Scientist: Which surface of the target does this minibinder cover? The target is a STAS/SEC14 domain-containing protein from Hymenobacter.

Its sequence is: MPLTIHSLYYENAVGRLFEHADAYAVVQYKPGNRQFSDFKTFLIHVGNLLTRRGWTHILTDQRAMSPFTDEERALINQEWIHNEERKTIAAVLLPDDVFARLSSTQILHDAREGSLFYHVFQDEVAAATWLRQTRG

The starting binder is: SSPFATPAEGWKRLGEMLERIKDMDSREAKENREKFAAIKKEAGGFTEKRLLFYMNALKNFLEDFFARAAQ

Colleague: The site is a mostly helical surface with both hydrophobic and polar side chains. All structures and binding effects here are computed, and none is measured.

Scientist: What happens when the binder takes Ile39 to Lys and Glu42 to Tyr in helix 2, with Arg50 to Phe in helix 3?

Colleague: The step is expected to reduce affinity. Neither the start nor this variant can be placed reliably on the target, so contacts cannot say why.

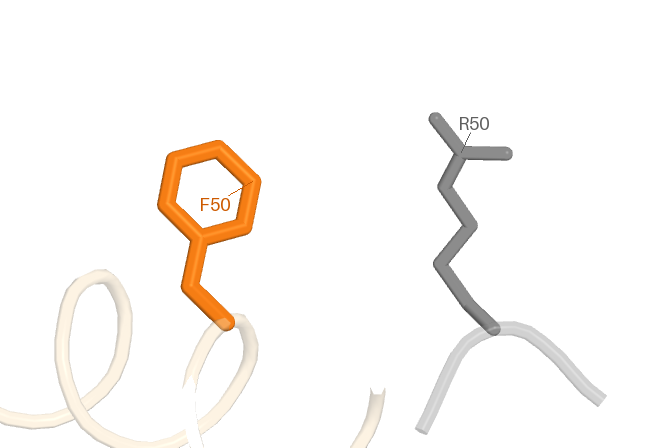
Arg50 to Phe is overlaid with the old side chain gray and the new orange; target residues, blue elsewhere, are too distant to appear. Dashes in these pictures mark polar contacts in a single prediction; the text goes by what most predictions agree on, which may be fewer bonds.

Scientist: And Glu42 to Tyr with Phe46 to Tyr in the loop and Ala57 to Ile in helix 3?

Colleague: That is predicted to be damaging relative to the start. It adds bulk, but the placement is too uncertain to blame crowding.

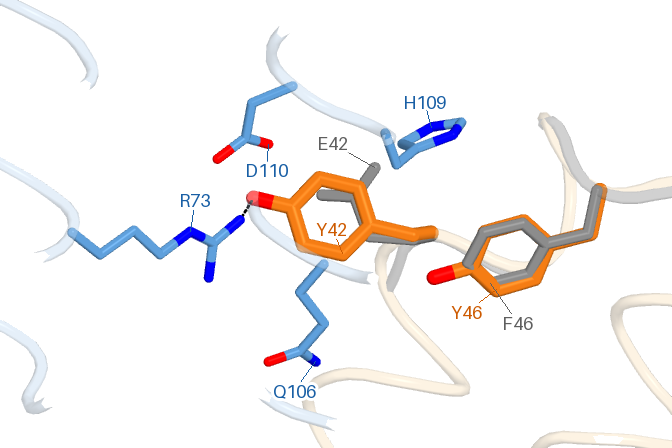
Glu42 to Tyr and Phe46 to Tyr are overlaid near target Arg73, Gln106, His109 and Asp110.

Scientist: What about Ala38 to Arg in helix 2, with Phe53 to Ser and Phe61 to His in helix 3?

Colleague: Together they are expected to reduce affinity. Two hydrophobic rings give way to polar groups, with no dependable interface to interpret.

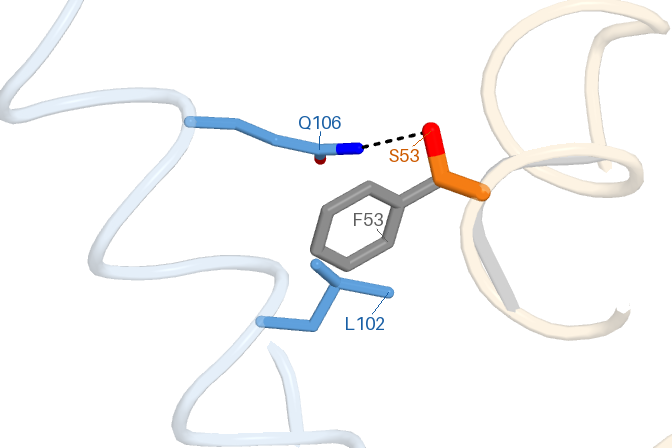
Phe53 to Ser is overlaid beside target Leu102 and Gln106.

Scientist: Ala57 to Ile with its neighbour, Leu58 to Val?

Colleague: The pair is predicted to be damaging. Beta-branched residues generally suit helices less well, which may matter, but the binding mode remains unresolved.

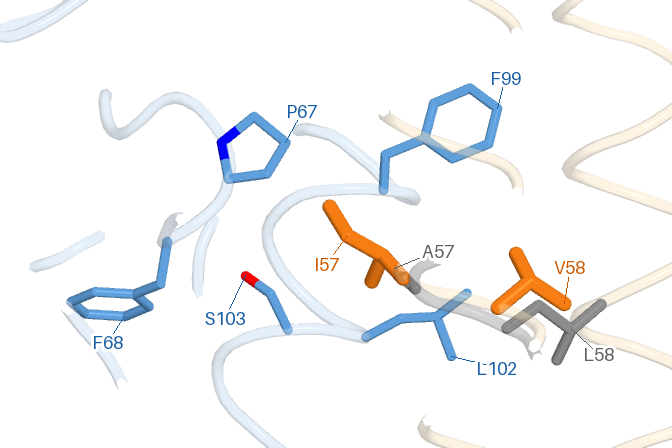
Ala57 to Ile and Leu58 to Val are overlaid near target Phe99, Leu102 and Ser103.

Scientist: Phe46 to Arg with Leu58 to Tyr?

Colleague: Reduced affinity is expected, again without trustworthy contacts to explain it. The start remains the running best.

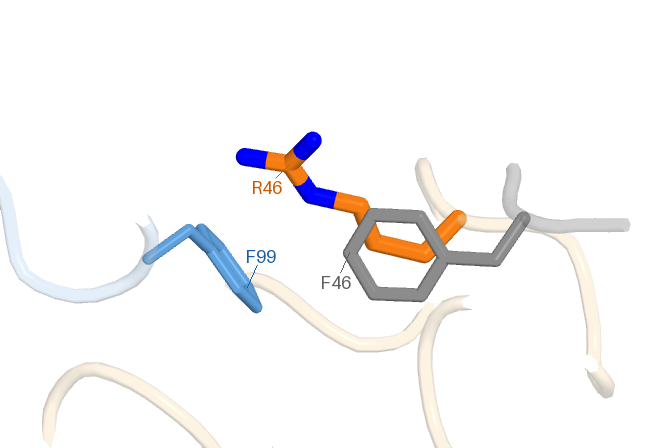
Phe46 to Arg is shown with target Phe99.

Scientist: What does Lys35 to Asp do in helix 2?

Colleague: It is expected to enhance affinity greatly, and becomes the running best. The binder now has a well-defined position, with Asp35 against target Val98 and Leu102 and forming a salt bridge to target Arg101. Lysine may have been too long, or repelled by that arginine.

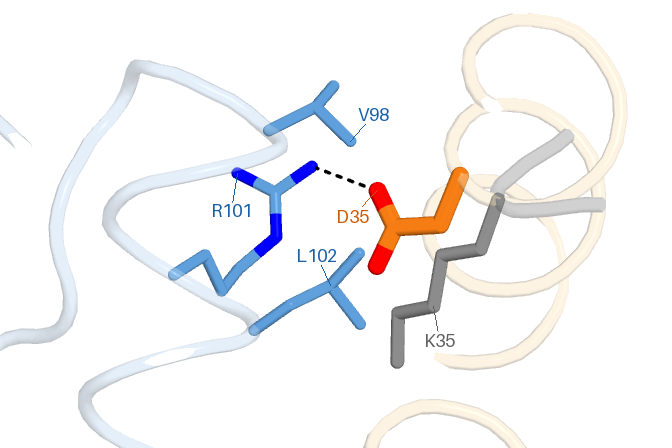
Lys35 to Asp is shown with target Val98, Arg101 and Leu102.

Scientist: From there, Tyr54 to Asn in helix 3?

Colleague: That mutation is predicted to be damaging. Both residues touch target Phe99 and Leu102, but a small amide probably covers them less well than a ring. Binder Phe53 also loses contact with target Arg73.

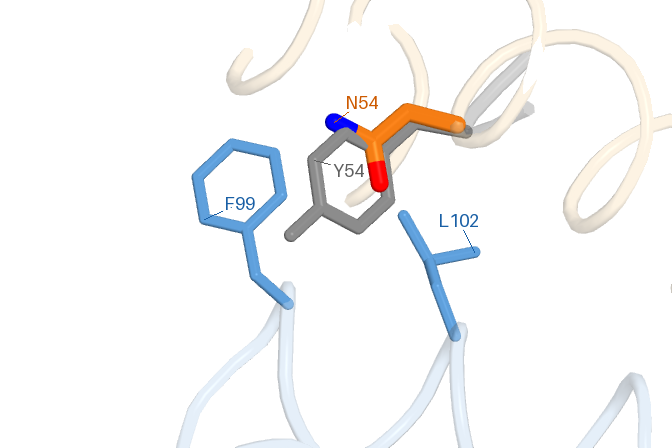
Tyr54 to Asn appears beside target Phe99 and Leu102.

Scientist: How about Asp35 to Ala, with Arg50 to Glu and Asn60 to His in helix 3?

Colleague: This step is predicted to be highly advantageous, and all three carry forward. Ala35 keeps only the contact with target Leu102, and binder Glu31 also leaves target Arg101. Position 50 has no lasting contact either way, while His60, like asparagine, hydrogen-bonds to target Gln106 and rests against His109. These contacts don't explain the gain, though the salt bridge appears dispensable.

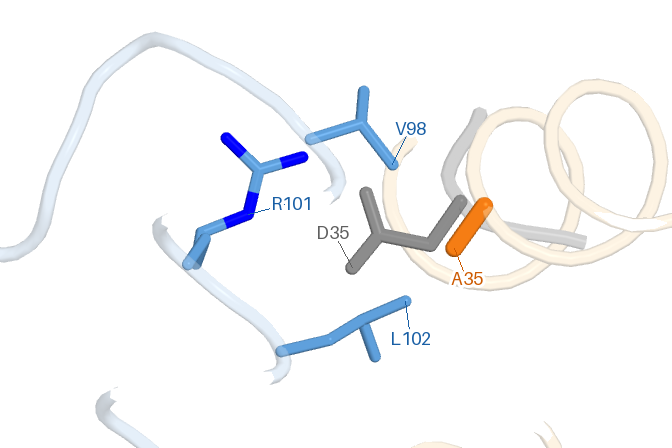
Asp35 to Ala appears with target Val98, Arg101 and Leu102.

Scientist: Ala57 to Leu, His60 to Asn and Phe61 to Asn?

Colleague: They are expected to reduce affinity sharply. Leu57 reaches beyond target Leu102 to Ser103 and Gln106, Asn60 loses target His109, and Asn61 only grazes target Thr105, where the ring rested. Binder Ile39 and Phe53 lose contacts, and binder Arg68 nears the similarly charged target Arg112. The interface may be shifting, but no mutation is isolated.

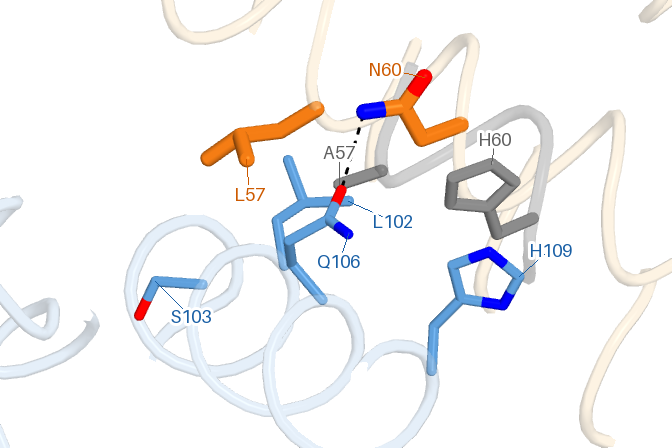
Ala57 to Leu and His60 to Asn are shown with target Leu102, Ser103, Gln106 and His109.

Scientist: What of Tyr54 to Met with Phe61 to Ser?

Colleague: The pair is predicted to be very damaging. Met54 still meets target Phe99 and Leu102, while Ser61 hardly reaches Thr105. Losing two rings plausibly leaves less surface buried.

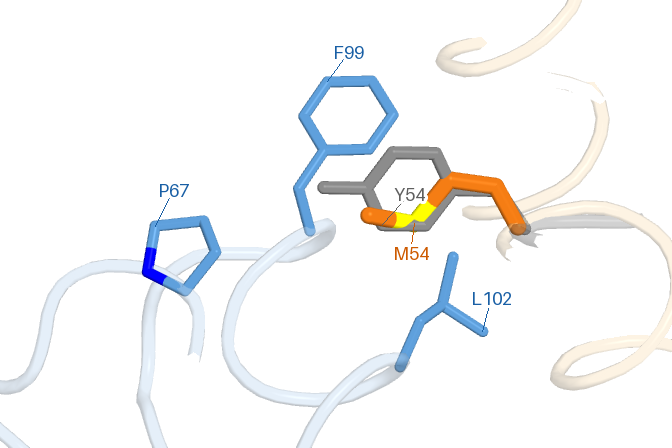
Tyr54 to Met appears with target Pro67, Phe99 and Leu102.

Scientist: Ile39 to Val alone?

Colleague: It is expected to reduce affinity. Isoleucine sits against target Leu102, whereas valine merely brushes it and Phe99, and binder Ala35 loses its contact too. One carbon fewer seems to loosen the fit.

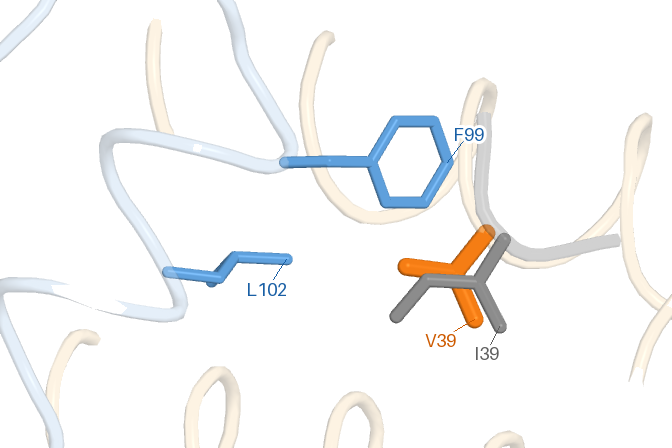
Ile39 to Val is shown beside target Phe99 and Leu102.

Scientist: Ala57 to Asn, Leu58 to Trp and His60 to Tyr?

Colleague: A large reduction in affinity is expected, and the binder no longer docks reliably. Ala57 and Leu58 both lie against target Leu102 in the running best, so larger residues may not fit, though Tyr60 could also contribute.

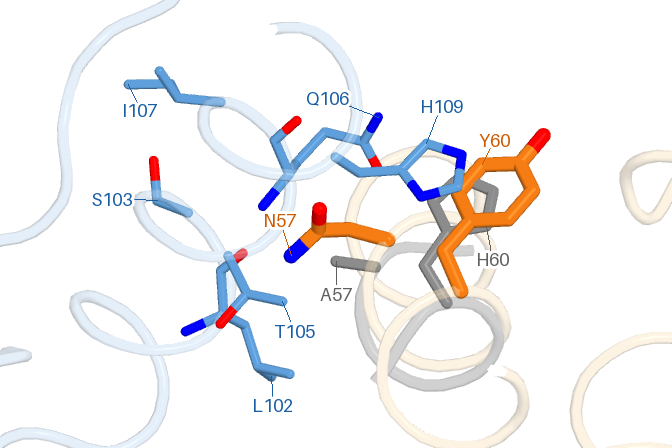
Ala57 to Asn and His60 to Tyr are laid onto the earlier pose near target Leu102, Gln106 and His109.

Scientist: And Ile39 to Trp?

Colleague: That is predicted to be severely damaging, leaving the placement uncertain. Taken with valine, it suggests that the space beside target Leu102 is about isoleucine's size.

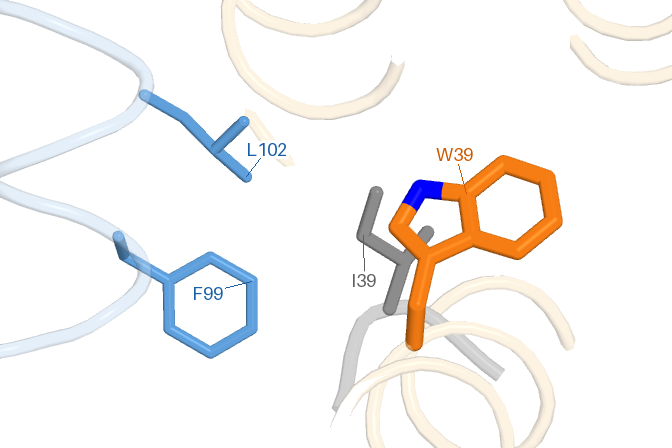
Ile39 to Trp is laid onto the earlier pose beside target Phe99 and Leu102.

Scientist: Ala35 to Glu, Phe46 to Gln and His60 to Gln?

Colleague: These are expected to reduce affinity greatly, and no clear binding mode survives. They alter residues touching target Leu102, Phe99 and Gln106, respectively. Polar groups may suit the first two partners poorly, but the effects cannot be separated.

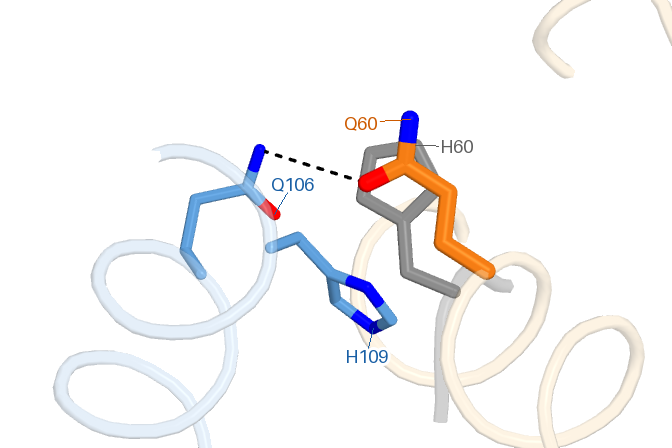
His60 to Gln appears with target Gln106 and His109.

Scientist: Phe46 to Ser with Phe61 to Tyr?

Colleague: The step is predicted to be damaging. Tyr61 preserves the contact with target Thr105, whereas Ser46 lets go of target Phe99, making the loop mutation the likelier cause.

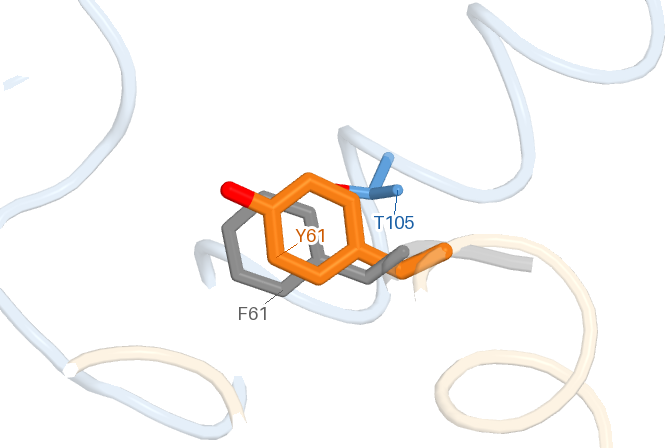
Phe61 to Tyr is shown beside target Thr105.

Scientist: What about Leu18 to Ala in helix 1?

Colleague: It is predicted to be tolerated, with essentially no change. Neither residue steadily touches the target, and the running best keeps leucine.

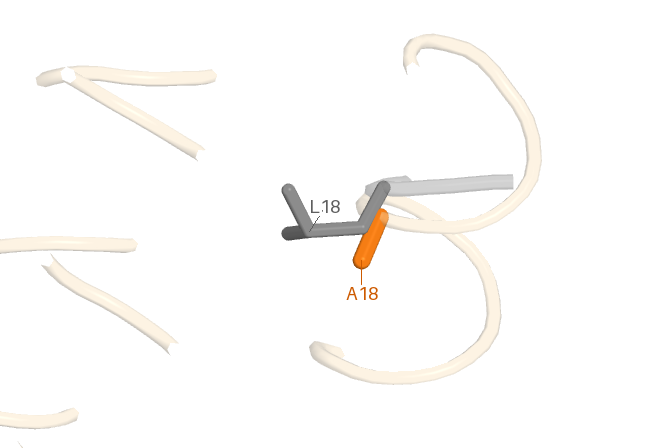
Leu18 to Ala is shown with no target residue near enough to draw.

Scientist: His60 to Asn with Phe61 to Gln?

Colleague: This pair is expected to enhance affinity, and both join the running best. Asn60 retains the contacts with target Gln106 and His109. Gln61 replaces a ring contact with a hydrogen bond to target Thr105, and binder Asp64 gains one to target His109. Glutamine plausibly has the reach and polarity for this edge, though neither mutation is tested alone.

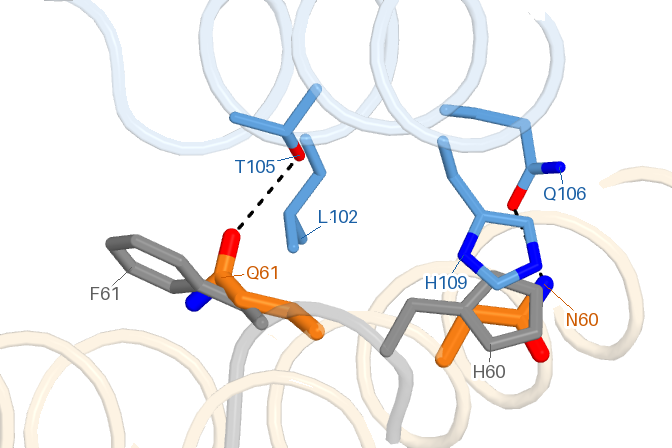
His60 to Asn and Phe61 to Gln appear with target Leu102, Thr105, Gln106 and His109.

Scientist: Phe46 to Asp?

Colleague: It is predicted to be strongly damaging, and the binder loses its defined position. A charge replaces the ring lying against target Phe99, so this single mutation suggests that the hydrophobic contact matters.

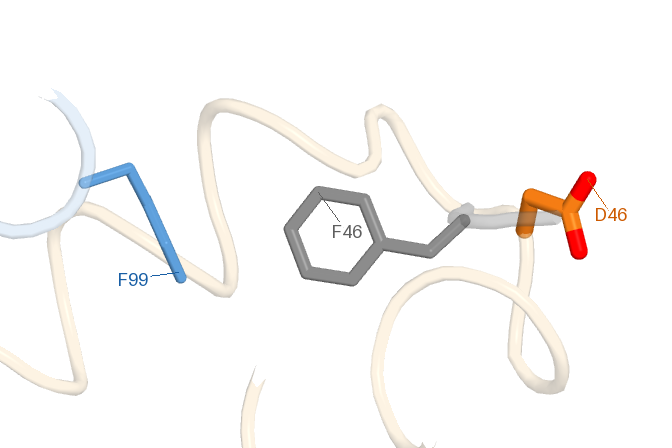
Phe46 to Asp is laid onto the earlier pose beside target Phe99.

Scientist: Ala35 to Leu?

Colleague: That is expected to reduce affinity substantially. Leucine touches target Val98 as well as Leu102, but binder Ala38 loses target Val98 and Phe99, and binder Leu58 loses target Leu102. The extra bulk may prop the surfaces apart.

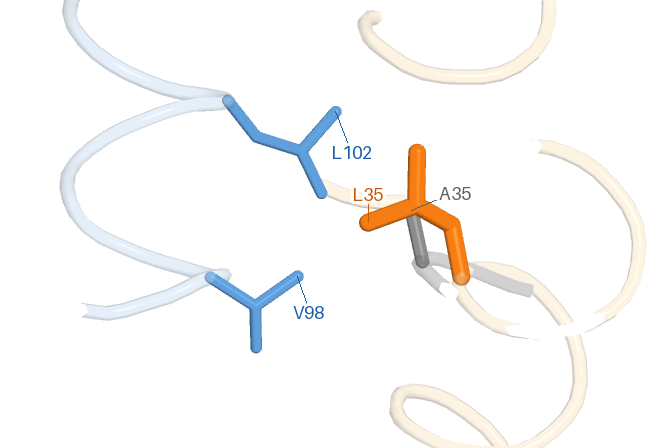
Ala35 to Leu is shown with target Val98 and Leu102.

Scientist: Which design is best overall?

Colleague: The one carrying Lys35 to Ala, Arg50 to Glu and Phe61 to Gln, with position 60 back at asparagine. Its interface is confidently modelled, and its predicted binding is far better than the start's.

Its sequence is: SSPFATPAEGWKRLGEMLERIKDMDSREAKENREAFAAIKKEAGGFTEKELLFYMNALKNQLEDFFARAAQ

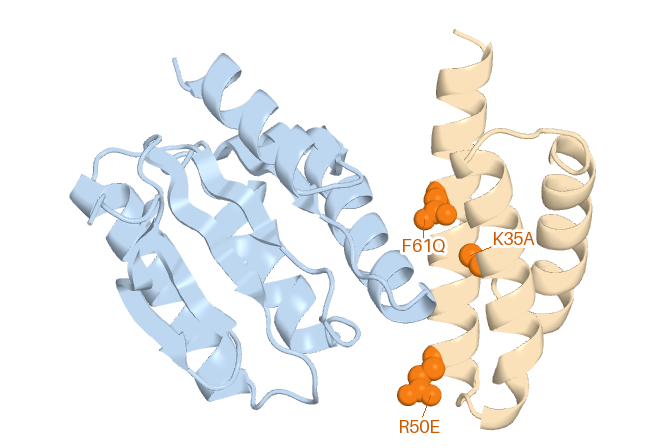
The final complex shows the target pale blue and the binder pale orange, with side chains that differ from the start as orange spheres.

Scientist: So what does this target want from a binder?

Colleague: The predictions favor a close hydrophobic fit around target Phe99 and Leu102. The binder supplies it through a medium-sized Ile39 and aromatic Phe46 and Tyr54, alongside Ala38, Ala57 and Leu58, with a short residue at 35.

Beside that patch they favor polar partners: binder Asn60 for target Gln106, Gln61 for Thr105, and Asp64 for His109 and Arg112. Binder Phe53 also lies against target Arg73, Ser103 and Gln106, and binder Lys49 pairs with target Asp70, though positions 49 and 64 are never varied.

They disfavor long side chains at binder position 35, shrinking or greatly enlarging Ile39, and trading the rings at 46 or 54 for small polar groups.